The starting design is a 125-residue nanobody modelled against Gar1, an H/ACA RNA-protein complex protein from a Nitrososphaeria archaeon, which it meets mainly through CDR2 and CDR3.

Target sequence: MHLTRVLKTISWTIFKNTKTILFYVAPKITVSRIGILWRIVNNNLVIKCEKVPKLGEIVYDMKLKEVGIVRNVFGPVSQPFIEVKPNTNVQYSLGEVFYIVERAGR

Starting nanobody: QVQLVESGGGSVQAGGSLRLSCAASGSLPSNTRMGWFRQAPGKEREGVAALHRSLRLMYYADSVKGRFTVSLDNAKNTVYLQMNSLKPEDTALYYCAALRSKSLLSFDEDDVDYWGQGTQVTVSA

Here is the predicted structure of the unmutated complex.
């Protein structure tokens, strides 16, 4: 299931429950899968990456909730990892998929 | 310290238009969302429209979609709300708000870091 499909499918339902705003999808947004939660180390998320984000980039979960920022990029070239310091109380499970969000043409 | 200053409120007949402005007088993170909530007499405050500053992702309440347009002038650190086809039920005190992006799919007043003082919009039948 692609996150773009999730955005189109759930935008109405999520906004109903928050006394808020219907989602307006800007066509210039790209949502890219970066990898999966491999381990939690010293309260930081270690993500096994298939797409490597930049240091300081904001990482999102499958519901597009902000998780935290990329603090470190490490591991061999053939299998990179990142470390994310969470800024949320959400508990994540190993194998959960994470994303970055970018404006197209940036 | 960030201060939000609204302007552009007023009275208008149904079908008319108004443009609200919200200028931020301080440094806001690029992942901040700016937008408006409104509160009619005797009702709960509700989200109206917002814009994520760096992603330019736009948010609208169902009741205003297609009639209101949010936009950003980065140079002036100012967010605008163009309100067209105004209805009497749009009458409310409109508050500018700046909040951190906890979820890209929601605009929750519990996440508001800074509020403006509010500007009155009155739409007569």
């Amino acid at each position: 299931m692609h996150l773009t499909r999730v955005l189109k499918t759930i935008s109405w339902t999520i906004f109903k429950n928050t006394k808020t705003i219907l989602f307006y999808v800007a066509p210039k947004i790209t949502v890219s899968r970066i990898g999966i939660l491999w381990r939690i180390v010293n309260n930081n998320l270690v993500i096994k990456c298939e797409k490597v984000p930049k240091l300081g980039e904001i990482v999102y979960d499958m519901k597009l909730k902000e998780v935290g920022i990329v603090r470190n990029v490490f591991g061999p070239v053939s299998q990179p990892f990142i470390e994310v310091k969470p800024n949320t109380n959400v508990q994540y499970s190993l194998g959960e998929v994470f994303y970055i969000v970018e404006r197209a043409g940036r | 310290q960030v201060q939000l200053v609204e302007s552009g409120g007023g009275s208008v007949q149904a079908g008319g238009s108004l443009r609200l402005s919200c200028a931020a007088s301080g440094s806001l993170p690029s992942n901040t969302r700016m937008g408006w909530f409104r509160q009619a007499p005797g009702k709960e405050r509700e989200g109206v429209a917002a814009l994520h500053r760096s992603l330019r992702l736009m948010y609208y309440a169902d009741s205003v979609k297609g009639r209101f347009t949010v936009s950003l002038d980065n140079a002036k650190n100012t967010v605008y709300l163009q309100m067209n086809s105004l209805k009497p039920e749009d009458t409310a005190l409109y508050y500018c708000a700046a909040l951190r992006s906890k979820s890209l799919l929601s605009f929750d007043e519990d996440d508001v870091d800074y509020w403006g003082q509010g500007t009155q919009v009155t739409v007569s039948a």

Numbering runs sequentially along each chain and follows no antibody scheme. In CDR3, L104 lies against target Y60, L64 and V101, while the backbones of K102 and L104 hydrogen-bond to those of target E66 and L64. In CDR2, L55 meets target V101 and E102, R56 meets target R103, and L57 rests on target I29. N31 of CDR1 contacts target I58 and E66. All structures are predicted, and the binding outcomes are computed from them rather than measured. Each mutant is built on and compared with the template, the best design so far.

L57K/K102R/L104W is predicted to be deleterious. The mutant cannot be placed reliably, so its contacts are unknown. Lysine brings a charge to where leucine touched target I29, and tryptophan may be too large for the site at target Y60, L64 and V101.

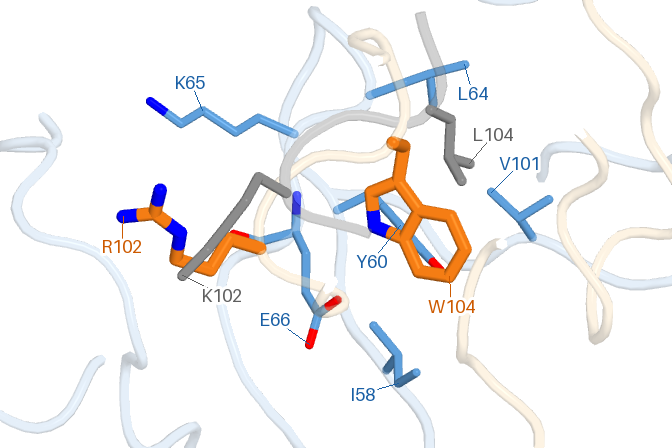
L104W and K102R are overlaid on the template's pose, with old side chains gray, new ones orange and target residues, including Y60, L64, E66 and V101, blue. The close-ups each come from a single predicted structure, whose polar contacts are dashed; the description keeps to bonds found in a majority of the models.

L55F/S103E/F107M is also predicted to be deleterious, and yields no dependable binding mode. It enlarges the side chain beside target V101 and E102 and removes a ring from target T20. Glutamate might have complemented target K65, which the serine touched, but no net benefit appears.

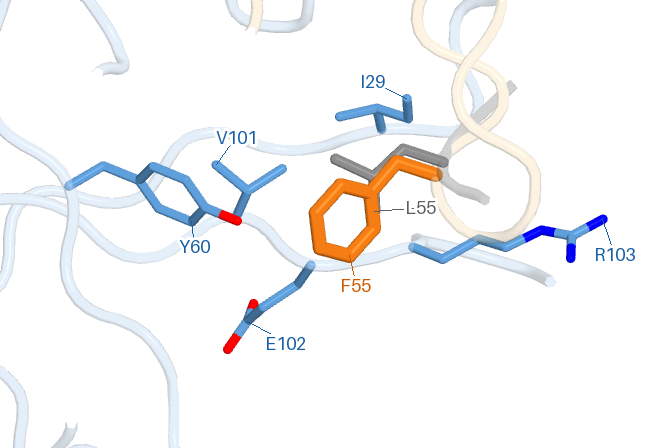
L55F is shown with target I29, Y60, V101, E102 and R103.

For Y59M/K102Y/L104V, the predicted effect is deleterious, with the nanobody's position unresolved. The shorter valine may fail to span target Y60, L64 and V101, and methionine gives up an aromatic contact with target F23.

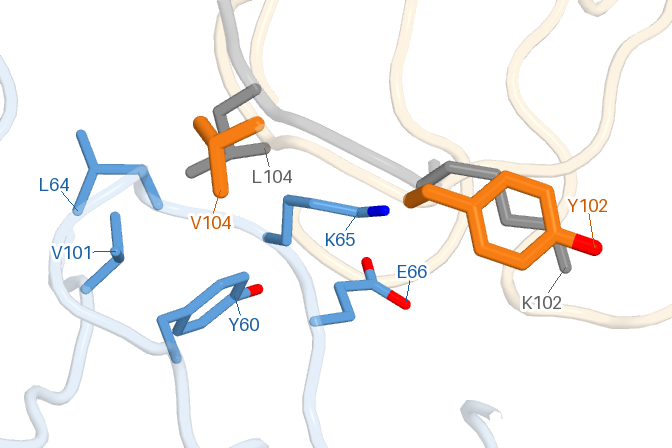
L104V and K102Y appear with target Y60, L64, E66 and V101.

R56Y/L57I/K102R is predicted to be beneficial and becomes the template. Y56 stays against target R103 without the like-charge pairing, and I57 reaches target F23 as well as I29. R102 keeps the backbone bond to target E66, while the nanobody's K65 gains contact with target L22. Reduced repulsion or fuller hydrophobic packing could account for the gain.

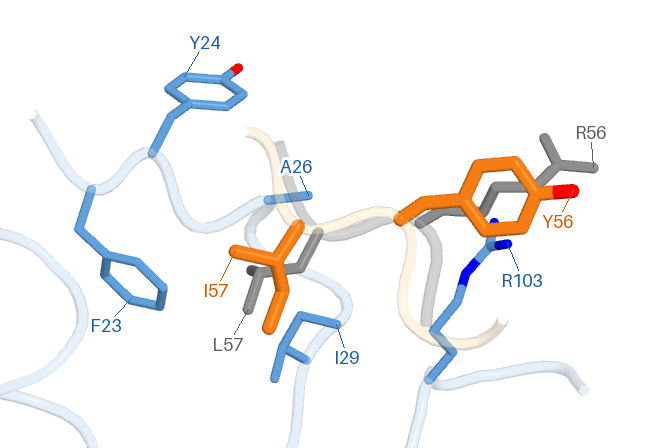
L57I and R56Y are drawn with target F23, I29 and R103.

I57L/L105Y/D110E is predicted to be strongly deleterious, and no credible complex emerges. The template's L105 sits among target I10, W12, F23 and L64, a nonpolar setting that may not accept tyrosine's bulk and hydroxyl. The other substitutions restore the original leucine and lengthen an acid that only grazed target K16.

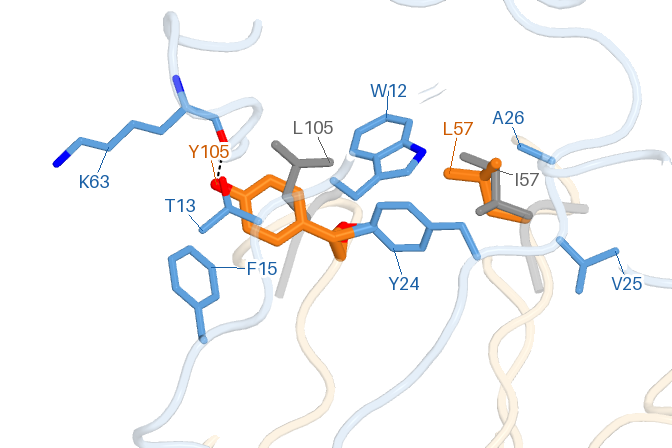
L105Y and I57L are shown with target W12, F15, Y24 and K63.

With Y56R/M58P/L104F, the prediction is again strongly deleterious, without a reliable placement. The template's M58 contacts target Y24 and shares a backbone hydrogen bond with it, which proline, rigid and lacking an amide hydrogen, could disrupt. Phenylalanine may also crowd the site at target Y60.

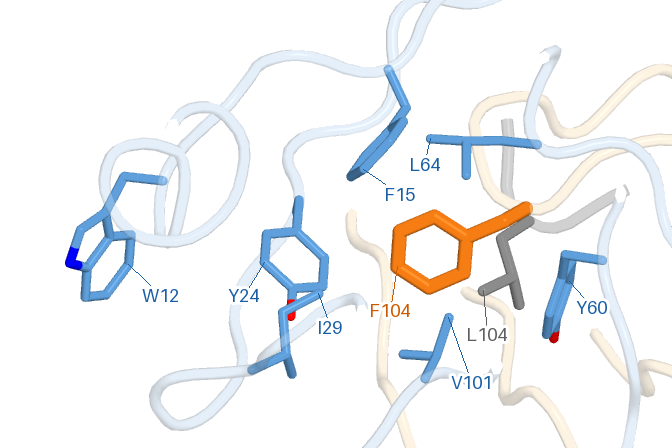
L104F appears with target residues including Y60, L64 and V101.

R33K/Y56R/D108N/D113L is predicted to be beneficial, and all four substitutions carry forward. The contacts do not explain why. K33, N108 and L113 have no persistent partner, R56 again puts a positive charge near target R103, and the nanobody's L105 loses target W12. Tyrosine at position 56 is evidently dispensable here.

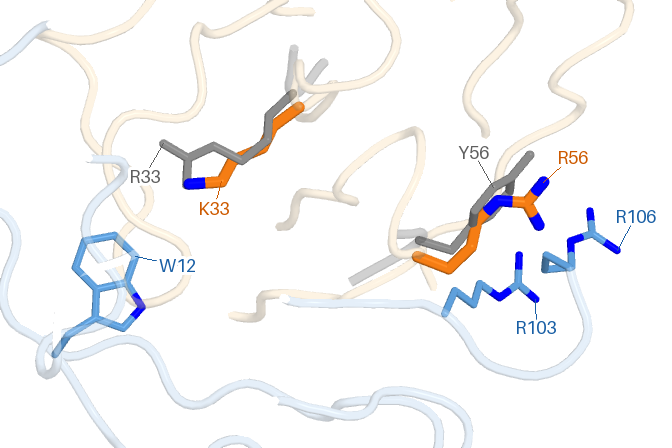
Y56R and R33K are drawn with target W12, R103 and R106.

S54A/S101D/S106K/F107L has a strongly deleterious predicted effect and leaves the binding mode uncertain. The three serines made little or no contact, but D101 could be repelled by nearby target E66. Leucine may also replace F107 poorly against target I21.

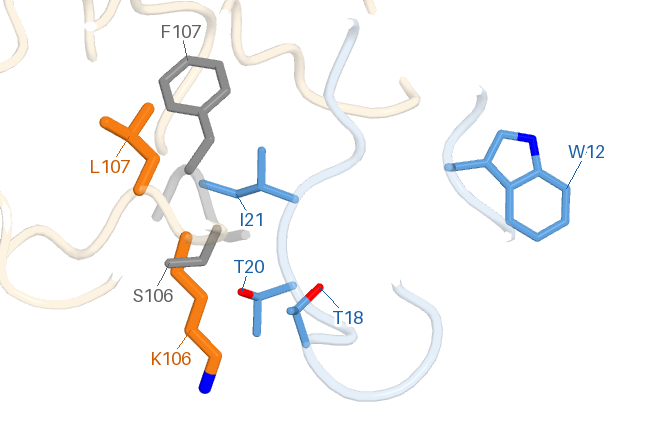
S106K and F107L are shown with target W12, T18, T20 and I21.

L55A/I57K/Y59W/L104P is likewise predicted to be strongly deleterious. No trustworthy complex results, but the old contacts suggest several causes. Alanine offers less surface to target V101, lysine puts a charge by target I29, and proline may disturb both the packing on target Y60 and the backbone bond to target L64.

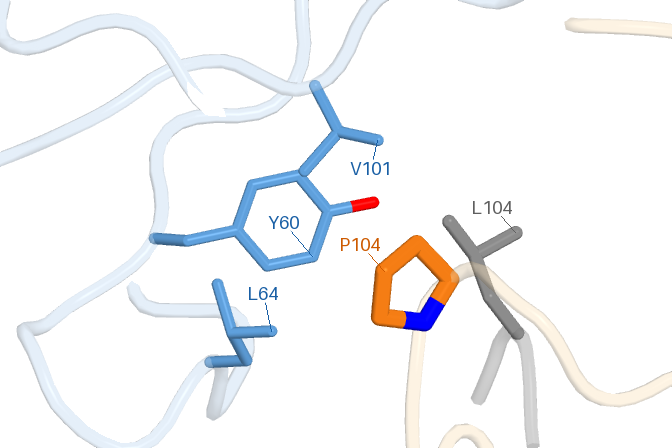
L104P appears with target Y60, L64 and V101.

For L105I/S106G/N108D, the predicted outcome is strongly deleterious. I105 contacts target I14 where leucine contacted target L64, and positions 106 and 108 still lack steady partners. In CDR2, S54 gains a backbone hydrogen bond to target R103, while R56 stops packing against it. Isoleucine's branching or glycine's flexibility may reseat CDR3 unfavorably.

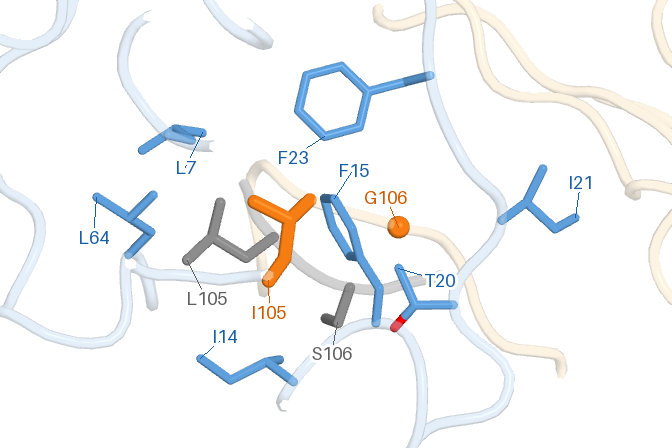
L105I and S106G are drawn with target I14, F15, F23 and L64.

R56D/S103G is predicted to be deleterious. This is despite D56 turning the like-charge pairing with target R103 into a salt bridge. G103, like the serine before it, only brushes the target loop around L64 and K65. Glycine might loosen CDR3 between its backbone bonds, but the two substitutions' effects cannot be separated.

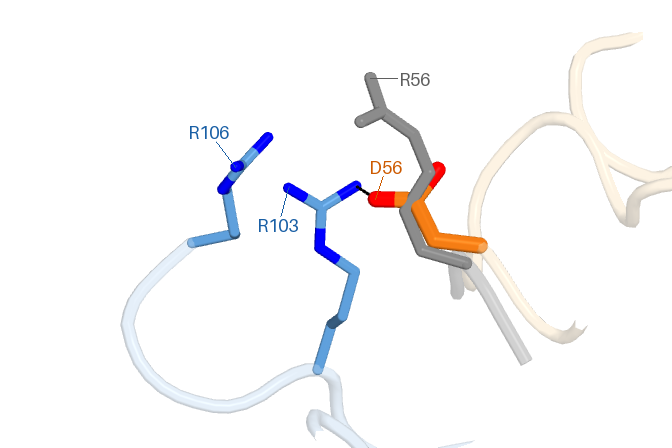
R56D is shown with target R103 and R106.

N31V/S54W/I57V is predicted to be strongly deleterious, with no well-defined position on the target. V31 replaces a polar side chain at target I58, W54 adds considerable bulk near target R103, and V57 shortens the reach toward target I29. Any of these could contribute.

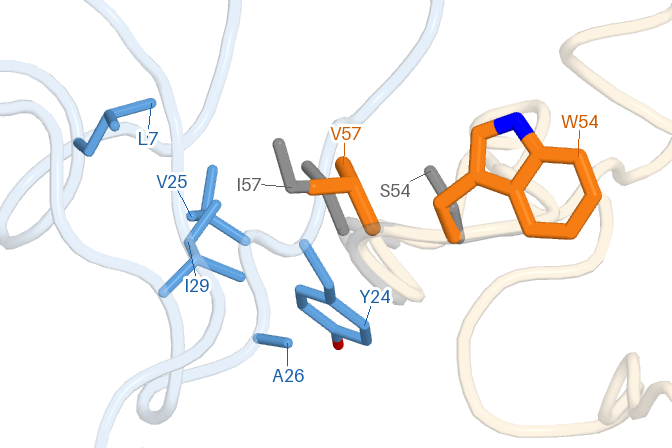
I57V and S54W appear with target Y24, V25, A26 and I29.

The predicted effect of Y59W/R102I is deleterious. W59 rests on target F23, which tyrosine only skimmed, and I102 preserves the backbone bond to target E66. However, the nanobody shifts and its N31 leaves target I58, a cost that may outweigh the added aromatic contact.

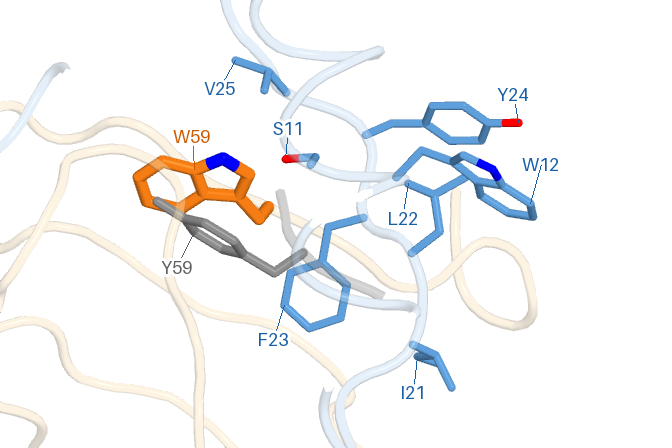
Y59W is drawn with target W12, I21, L22 and F23.

Y59N/R102Y is predicted to be beneficial and takes over as the template. N59 has no lasting target contact, and Y102 maintains the backbone bond to target E66. The nanobody repositions, and its R100 gains a salt bridge to that same glutamate. The benefit may therefore be indirect, although neither substitution can be credited alone.

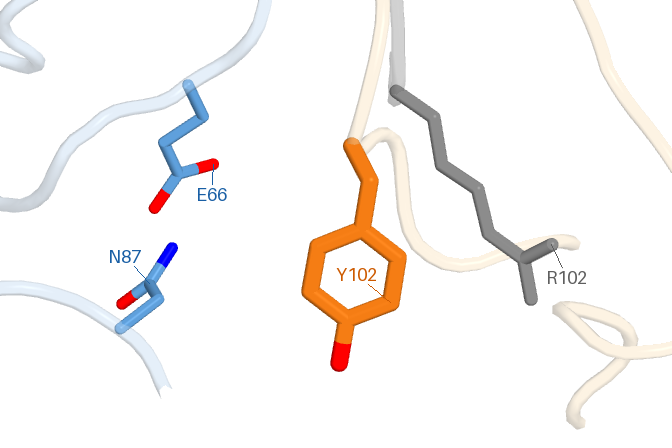
R102Y is shown with target E66 and N87.

R56E/R100N/S101K is predicted to be strongly deleterious, and its interface cannot be modelled with confidence. E56 and K101 would seem to complement target R103 and E66, respectively. Asparagine, however, cannot keep the salt bridge from position 100 to target E66, which may matter more.

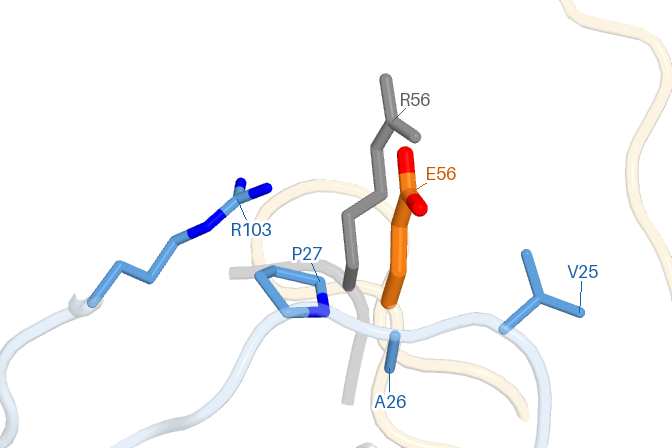
R56E appears with target V25, A26, P27 and R103.

For S101R/L105I, the prediction is strongly deleterious, with no settled binding mode. Arginine may be too bulky where serine lightly touched target E66, and isoleucine may not reproduce leucine's fit against target V6 and L64. Both mutants containing L105I fare much worse than their templates, though neither isolates it.

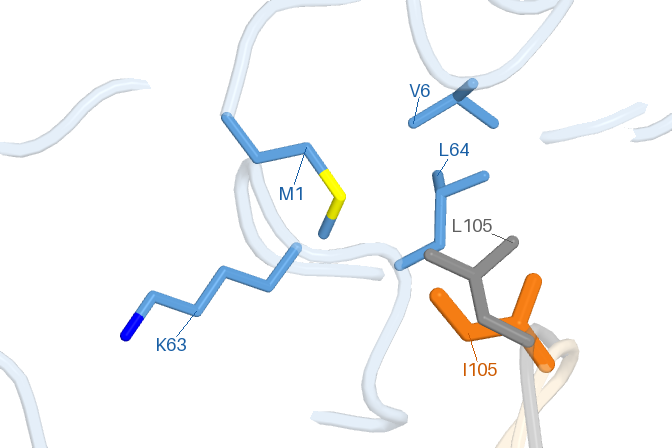
L105I is overlaid on the template's pose with target M1, V6, K63 and L64.

I57F/R100F is predicted to be strongly deleterious and cannot be positioned reliably. F100 lacks the charge to pair with target E66, and a ring at position 57 may overfill the space beside target I29.

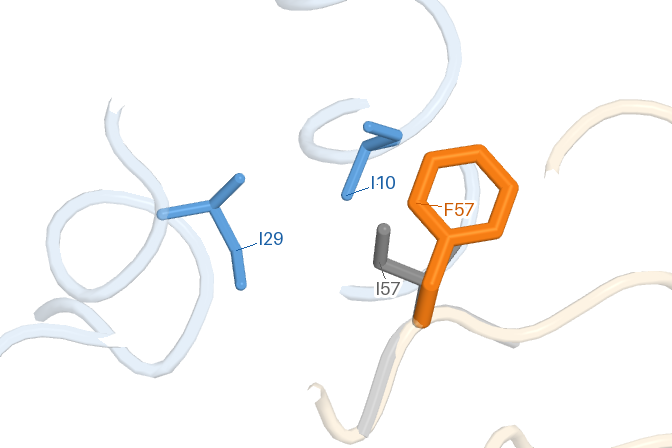
I57F is overlaid on the template's pose with target I10 and I29.

The best design overall is the template produced by Y59N/R102Y. It differs from the start by R33K/L57I/Y59N/K102Y/D108N/D113L, a combination predicted to be strongly beneficial, and its interface is modelled with confidence.

Final nanobody: QVQLVESGGGSVQAGGSLRLSCAASGSLPSNTKMGWFRQAPGKEREGVAALHRSLRIMNYADSVKGRFTVSLDNAKNTVYLQMNSLKPEDTALYYCAALRSYSLLSFNEDDVLYWGQGTQVTVSA

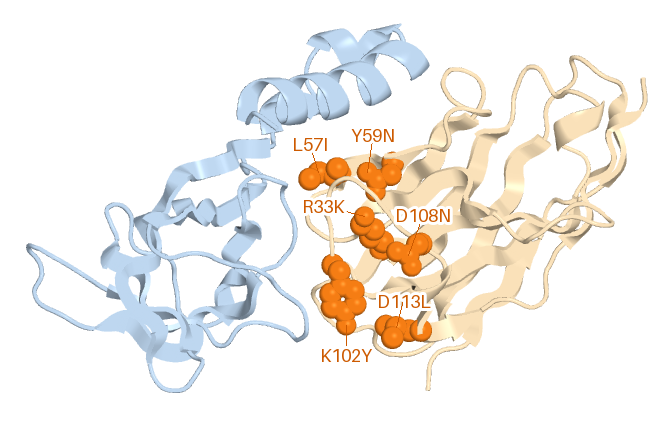
The final complex shows the target in pale blue and the nanobody in pale orange, with side chains that differ from the start as orange spheres.

The predictions favor medium-sized aliphatic side chains against Gar1's nonpolar surface: L104 on target Y60, L64 and V101, L105 on target V6 and L64, L55 on target I29, V101 and E102, and I57 on target I29. Polar contacts center on target E66, which takes a salt bridge from R100, a hydrogen bond from N31 and a backbone bond from position 102. That backbone bond persists with lysine, arginine, isoleucine or tyrosine, and L104 makes another with target L64. Position 56 accepts arginine or tyrosine against target R103, and position 59 needs no aromatic ring.

Because substitutions always came in groups, these preferences are inferences. With that limit, the predictions argue against resizing the aliphatic residues or making them charged, placing proline where backbones pair, removing R100, and adding an acid at position 56 on the strength of charge complementarity alone.